The target is ribonuclease VapC from the Terrabacteria group, a member of a well-known family of bacterial toxins.

Target sequence: MTRHLLDVNVVIALIDPLHVHHERAHAWFATRDAPWCTSPTVQNGVVRVVSHPKYPNTQPAPTVIASLASLAAQPDHEFLPDSVSLLDASVHTERLLASSQVTDTYLLHLAASYEARLATFDTRIVTAAVPSGAEVVFAIP

The binder is an antibody Fv, starting from: VH: QVQLQESGPGLVKPSETLSLTCTVSGFTHPLFYVHWVRQAPGKGLEWLGVISSFGISGYNTPFTSRLTISVDTSKNQFSLKLSSVTAADTAVYYCARPSVVEGLHWGQGTLVTVSS VL: EIVLTQSPDFQSVTPKEKVTITCRASQSVGNDLHWYQQKPDQSPKLLIKHATTLQSGIPSRFSGSGSGTDFTLTINSLEAEDAATYYCQQTYSGNHTFGQGTKLEIK

A model of the two together, with the target as the first chain:
């Protein structure tokens, strides 16, 4: 079974009941057939986004951290260290064309290095900088 | 199956705080959330807010200054507190848990009357 | 804020007639619109989930259609037990709001 690394927005959708994809995230998560993963980059990204004053349902950072801890206590969670880098020779950095692609490119590379897939709502993720990156993307239905 | 039971006082004096508890039983795993909905006599349904089992909440905009929804996960209890109540807050209060597999599980509702 | 407006507010209907109730959203809610039936002194009961999905135990004379901003609940061949108030609800984003309700009575 191929593990799923959850991107930042998928985790936000799971913990924030007012998120536009909340039901979609839970529908998938309840019926998942493989272990699910988070990394420090994902965990920190969730805290930063949800605690930001401009986030629609903003929450204090300690509340977001507690919610993440509760989520990570769910069955089949695996912690993935941030063990790779965009500096790695295998990354085609010449294909990384915009700052908005940086985190997605990193997470795709991380998922690939663990033979996992990156679970996301965004089917338009640019995959060109990661070898075989298109095969790593898992679009949540 | 999942069961929800609302409890709290049936009568609250104006300007005081309305406090209700919803107890969830009958088994679920792990990620669920509870909505609070009320219905004034002869009126329609009004969504008040939601809280996840992890404690992240969201409130209907008119209530953000008066409403607190909380959870005690060790007891599977969800709480609602509405401060500074008036006669307009007289309603049947429901807790409800949406399910991705089946429809909503509603509690039976509890009438709260705001009266001196 | 997404506002749901139902039509009509009230309808007096004859048994075996086809009844149509509409719900209009002030902005698109995709298919995240649900229909409830509420009989006097009872909790609401979910009829239709995600605009079109009939729930288990609900008679097949009920159906739902629409997406985006315009949604319809249809009762084909109304029965006396269908006298109730009907609500649409959106869960797409933000406040999970209800329509104002449509009361059906039997002539």
């Amino acid at each position: 079974m191929t593990r799923h690394l959850l991107d930042v927005n998928v985790v936000i959708a799971l913990i924030d009941p007012l998120h536009v994809h909340h039901e979609r995230a839970h529908a998938w998560f309840a019926t998942r057939d493989a272990p699910w993963c988070t990394s420090p980059t994902v965990q920190n990204g969730v805290v930063r986004v949800v605690s930001h004053p401009k986030y629609p349902n903003t929450q204090p950072a300690p509340t977001v951290i507690a919610s993440l801890a509760s989520l990570a206590a769910q069955p089949d969670h695996e912690f993935l260290p941030d063990s790779v880098s965009l500096l790695d020779a295998s990354v085609h950095t010449e294909r990384l064309l915009a700052s908005s692609q940086v985190t997605d490119t990193y997470l795709l590379h991380l998922a690939a290095s663990y033979e996992a897939r990156l679970a996301t709502f965004d089917t338009r993720i640019v995959t060109a900088a990661v070898p075989s990156g298109a095969e790593v993307v898992f679009a949540i239905p | 199956q999942v069961q929800l039971q609302e409890s709290g006082p049936g009568l609250v004096k104006p300007s005081e705080t309305l406090s209700l508890t919803c107890t969830v039983s009958g088994f679920t795993h792990p990620l669920f959330y509870v909505h609070w909905v009320r219905q004034a006599p002869g009126k329609g349904l009004e969504w008040l807010g939601v809280i996840s089992s992890f404690g992240i909440s969201g409130y209907n905009t008119p209530f953000t200054s008066r409403l607190t929804i909380s959870v005690d996960t060790s007891k599977n209890q969800f709480s609602l507190k509405l401060s500074s109540v008036t006669a307009a807050d007289t309603a049947v209060y429901y807790c409800a848990r949406p399910s991705v597999v089946e429809g909503l599980h509603w509690g039976q509702g509890t009438l709260v009357t705001v009266s001196s | 804020e997404i506002v749901l407006t139902q039509s009509p507010d009230f309808q007096s209907v004859t048994p075996k007639e086809k009844v149509t109730i509409t719900c209009r959203a002030s902005q698109s809610v995709g298919n995240d619109l649900h229909w409830y039936q509420q009989k006097p002194d009872q909790s609401p009961k979910l009829l239709i989930k995600h605009a079109t999905t009939l729930q288990s135990g609900i008679p097949s004379r009920f159906s739902g259609s629409g997406s985006g901003t315009d949604f319809t609940l249809t009762i084909n061949s109304l029965e006396a037990e269908d006298a109730a108030t009907y609500y649409c609800q959106q869960t797409y984003s933000g406040n999970h709001t209800f329509g104002q309700g449509t009361k059906l009575e039997i002539k």

The site combines helical residues, including I15, H22, E23, H26, S67 and L71, with loop residues such as P17, L18, N57 and Q59. Binder residues are marked VH or VL, unmarked ones are the target's, and numbering runs sequentially along each chain. At the start, CDR-H2 reaches from P17 across to the S67 helix, CDR-H1 lies against H22 and H26, and VL meets V20 and E23. However plausible they look, all structures and binding effects here are computed, not measured.

## Mutant 1: VL G94W

The binder is changed by VL G94W, and the predicted result is impaired binding. This CDR-L3 glycine only grazes L18. Tryptophan packs against it, but VL Y92 loses V20, suggesting that the loop accommodates the large ring at a cost. Glycine stays.

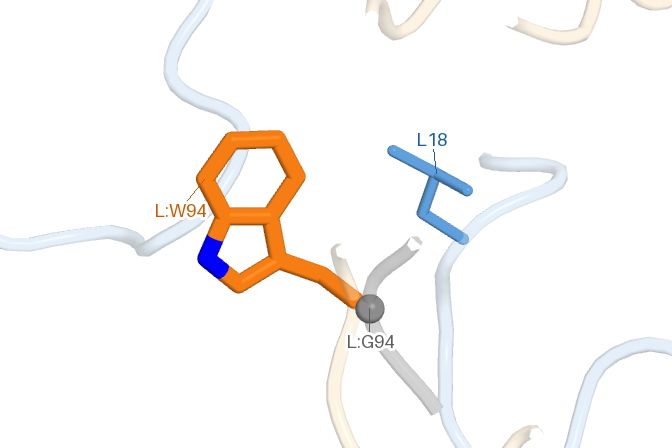
VL G94W beside L18, with the old residue gray, the new one orange and the target's blue. Throughout, dashed lines are the polar contacts of just the one model drawn; some don't hold up in repeat predictions, and the text doesn't count them.

## Mutant 2: VH S57A + VH P98D + VL G94N

After VH S57A + VH P98D + VL G94N, the binder is expected to bind much more tightly. In CDR-H2, VH A57 keeps the backbone hydrogen bonds to N57 and Q59, which need no serine hydroxyl. VL N94 settles against L18, while VL Y92 leaves V20. In CDR-H3, VH D98 puts a like charge near E23, where proline had no lasting contact. These contacts hardly explain so large a gain, and no single replacement can be credited. All three enter the running best.

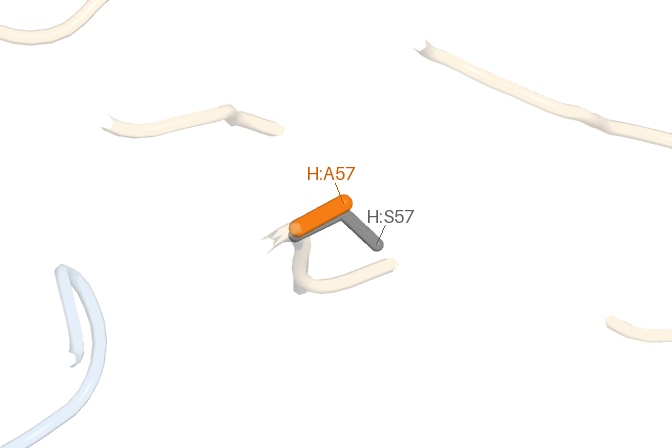
The replacement VH S57A in close-up.

## Mutant 3: VH S53V

In the VH S53V mutant, predicted recognition of the target is better. This CDR-H2 serine has no stable partner, and valine merely brushes S70. However, VH F54 gains L14 and VH I56 gains D16, so the branched side chain may help seat the loop. Valine is carried forward.

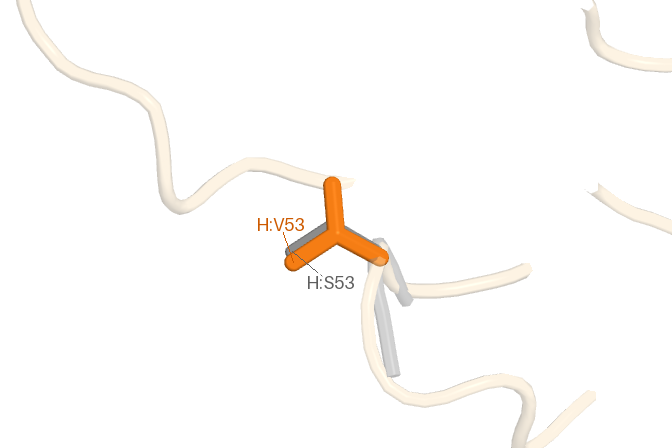
The replacement VH S53V in close-up.

## Mutant 4: VH F54T

The predicted affinity for VH F54T is essentially unaltered. The CDR-H2 phenylalanine lies against L14, I15, S70, L71 and Q74. Threonine packs against S67, S70 and L71, keeps the backbone hydrogen bond to S67 and adds a side-chain one. Nearby, VH L31 gains L71 and VH V101 gains A30, and together these changes may offset the missing ring. The running best keeps phenylalanine.

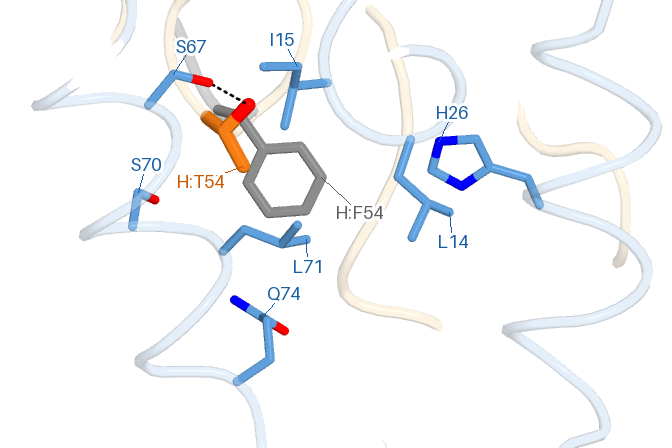
VH F54T among L14, I15, S67, S70, L71 and Q74.

## Mutant 5: VH L31T + VL K49R + VL H50V

After VH L31T + VL K49R + VL H50V, the computed affinity is lower. In CDR-H1, VH L31 rests on H26, F29 and Q74, whereas threonine only skims H26 and Q74. In CDR-L2, valine cannot make the hydrogen bond from VL H50 to E23, though framework VL R49 preserves the salt bridge there. VH F54 also loses L14. Any of these losses could be responsible, and nothing is kept.

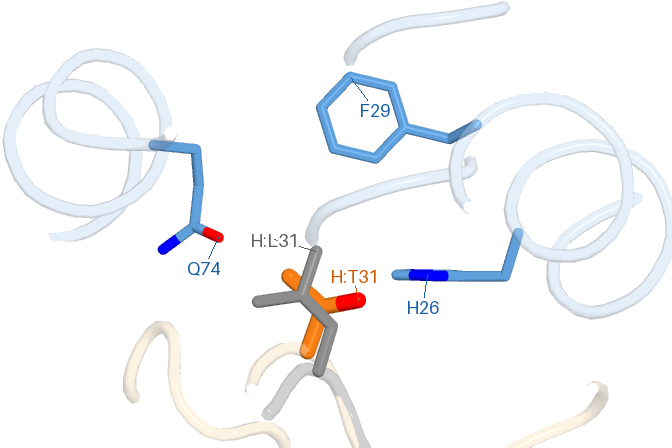
VH L31T beside H26, F29 and Q74.

## Mutant 6: VH V101T

The binder is changed by VH V101T, with no net effect predicted for binding. These similarly shaped side chains both just reach A30 from CDR-H3, so polarity seems to matter little here. VH V100 loses A27 without evident cost. Valine stays.

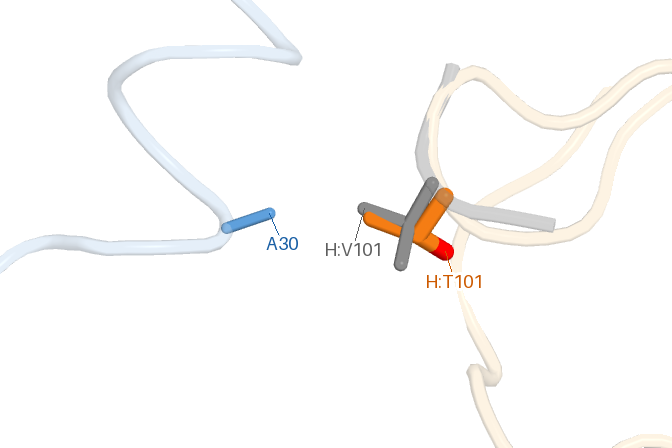
VH V101T beside A30.

## Mutant 7: VH F54R

After VH F54R, the binder is expected to bind far more loosely. Arginine retains the backbone bond to S67 and adds hydrogen bonds to S70 and Q74, but abandons L14, I15 and L71. Since threonine is tolerated, the likely problem is a long, charged side chain on a largely nonpolar patch, more than loss of the ring. The running best is unchanged.

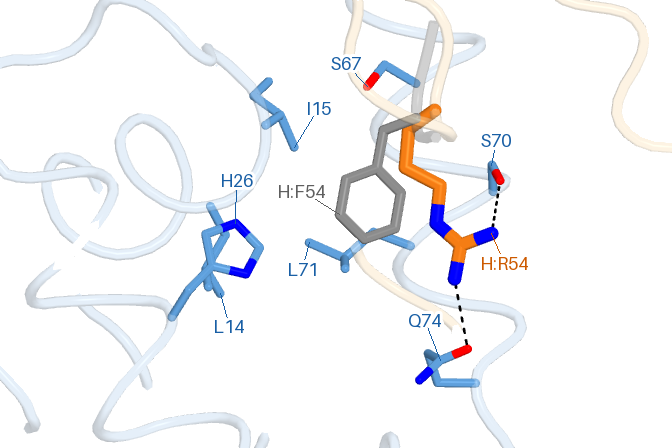
VH F54R among L14, I15, S67, S70, L71 and Q74.

## Mutant 8: VL N94S

In the VL N94S mutant, modelled recognition is intact. Asparagine packs against L18, while serine only grazes L18 and P56, and VH Y33 gains a hydrogen bond to H26. The asparagine's packing thus appears dispensable, although it remains in the running best.

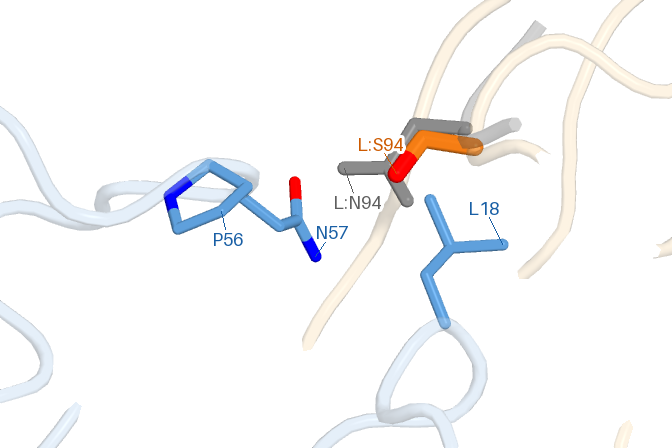
VL N94S near L18, P56 and N57.

## Mutant 9: VH Y33D

The predicted affinity for VH Y33D is improved. This CDR-H1 tyrosine touches P17 and H22 and hydrogen-bonds to the latter. Aspartate gives up P17 but keeps both the packing and the bond with H22, and a compact carboxylate may suit that histidine better. Meanwhile VH H29 gains A30 and VH V100 loses A27. Aspartate is carried forward.

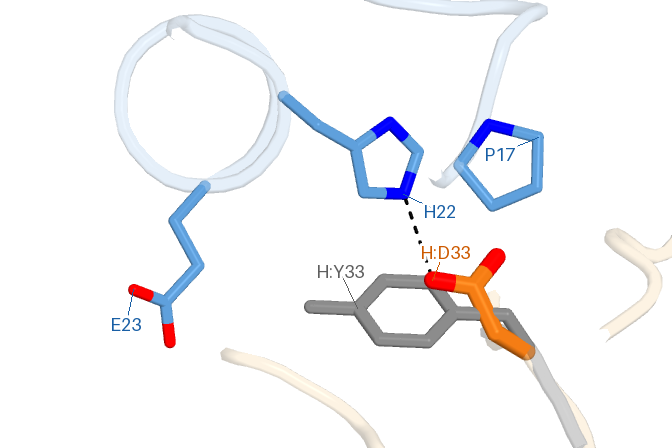
VH Y33D beside P17, H22 and E23.

## Mutant 10: VH D33G + VH V50K + VH S52I

After VH D33G + VH V50K + VH S52I, the computed affinity is much lower. Glycine lets go of H22. In CDR-H2, VH K50 hydrogen-bonds to H22 instead but loses L18, as does VH W47. VH I52 adds packing yet lacks the hydroxyl that bonded to the I15 backbone. New contacts, including a backbone bond from VH I56 to I15, apparently cannot compensate. The blame cannot be divided, and all three are dropped.

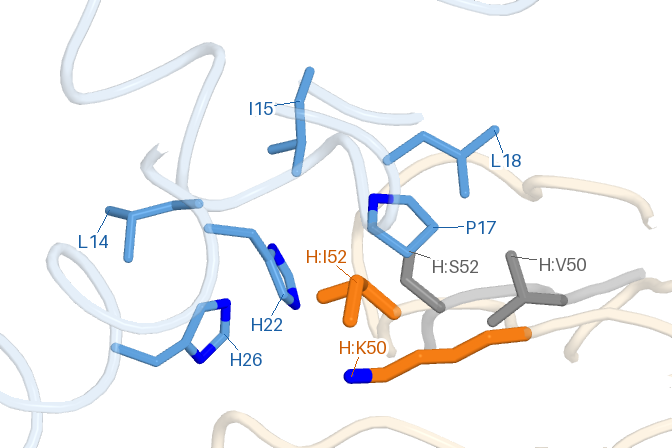
VH S52I and VH V50K near I15, P17, L18 and H22.

## Mutant 11: VH H29I + VH D33Y + VL K49Y

The binder is changed by VH H29I + VH D33Y + VL K49Y, and severe impairment is predicted. In CDR-H1, isoleucine loses the histidine's contact with A30, while VL Y49 forfeits the salt bridge to E23. VH Y33 packs broadly but hydrogen-bonds to H26 in place of H22, and VH L31 loses H26. Reversing mutant 9 probably contributes, though its share is unknown. None is retained.

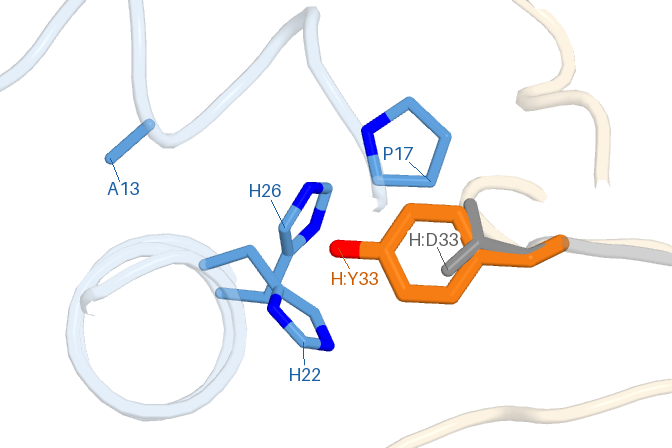
VH D33Y near A13, P17, H22 and H26.

## Mutant 12: VH G58L

After VH G58L, the binder is expected to bind more loosely. This CDR-H2 glycine sits lightly against L18 and N57. Leucine packs onto L18, but VH W47 and VH V50 both lose it, as though the newcomer crowds out better partners. Glycine stays.

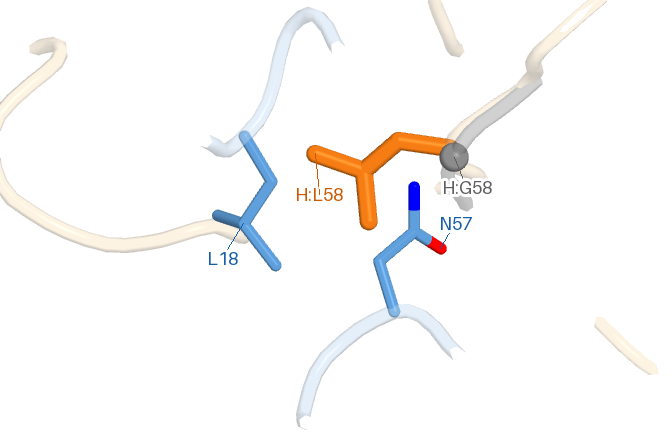
VH G58L beside L18 and N57.

## Mutant 13: VH S52M + VH A57L + VL N94E

In the VH S52M + VH A57L + VL N94E mutant, predicted recognition is poorer. Methionine keeps P17 but loses the hydrogen bond to the I15 backbone. VH L57 preserves its backbone bonds, and VL E94 touches P56 as well as L18. VH F54 exchanges L14 and I15 for S67, and VH I56 gains T63 and V64. That suggests an unhelpful shift of CDR-H2, with no single cause isolated. The running best stands.

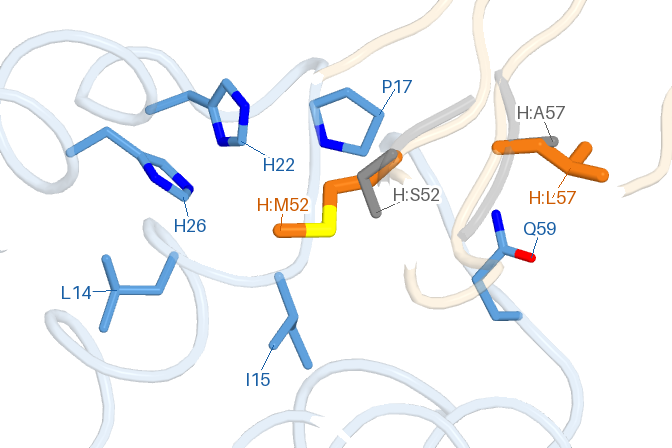
VH S52M and VH A57L near I15, P17, H22 and Q59.

## Mutant 14: VH F54L + VH V101P + VL N94S

The predicted affinity for VH F54L + VH V101P + VL N94S is about the same. Leucine still covers I15, S70 and L71, though not L14 or Q74. Proline sits more firmly on A30, serine loosens from L18, and VH S52 loses its bond to I15. Gains and losses may cancel, and none of the three is adopted.

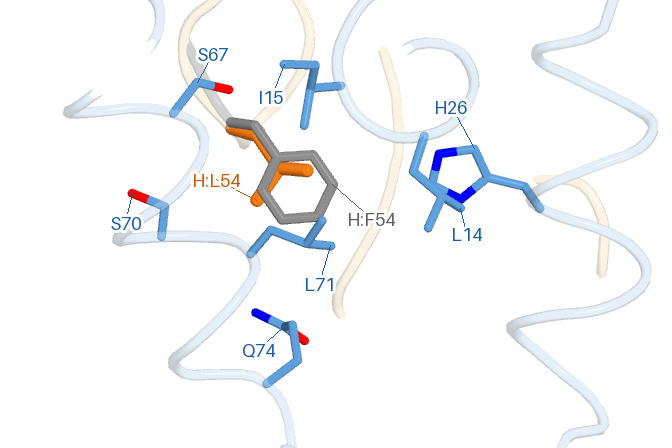
VH F54L among L14, I15, S67, S70, L71 and Q74.

## The overall best and what the target wants

Mutant 9 is the overall best, with predicted binding far better than at the start. It carries VH Y33D + VH S53V + VH S57A + VH P98D + VL G94N.

Final sequence: VH: QVQLQESGPGLVKPSETLSLTCTVSGFTHPLFDVHWVRQAPGKGLEWLGVISVFGIAGYNTPFTSRLTISVDTSKNQFSLKLSSVTAADTAVYYCARDSVVEGLHWGQGTLVTVSS VL: EIVLTQSPDFQSVTPKEKVTITCRASQSVGNDLHWYQQKPDQSPKLLIKHATTLQSGIPSRFSGSGSGTDFTLTINSLEAEDAATYYCQQTYSNNHTFGQGTKLEIK

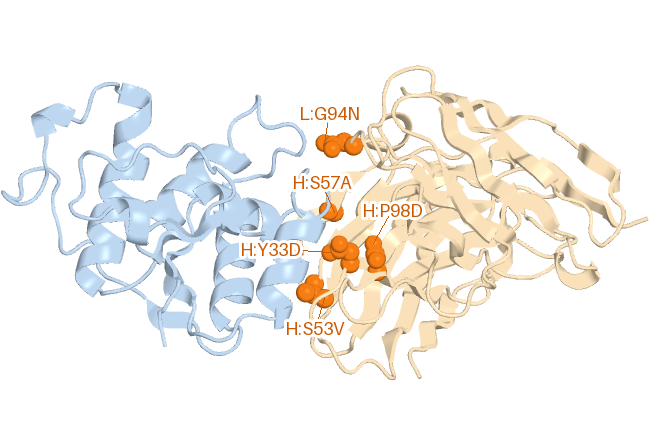
The final complex, with the target pale blue, the binder pale orange and side chains that differ from the start as orange spheres.

The predictions favor an interface built around CDR-H2, with valine at VH 53, nonpolar packing from VH I56, and backbone bonds from VH 54 and VH 57. VH 54 suits an uncharged side chain that reaches L71: phenylalanine, threonine and, in combination, leucine all serve. Facing H22, VH 33 does better with aspartate than tyrosine.

Less certainly, since they change only in groups, the predictions favor keeping nonpolar VH L31 and VH V50, a small serine at VH 52, and basic VL K49 with hydrogen-bonding VL H50 opposite E23. They disfavor arginine at VH 54, and bulk around L18 from leucine at VH 58 or tryptophan at VL 94, even though each makes new contacts of its own.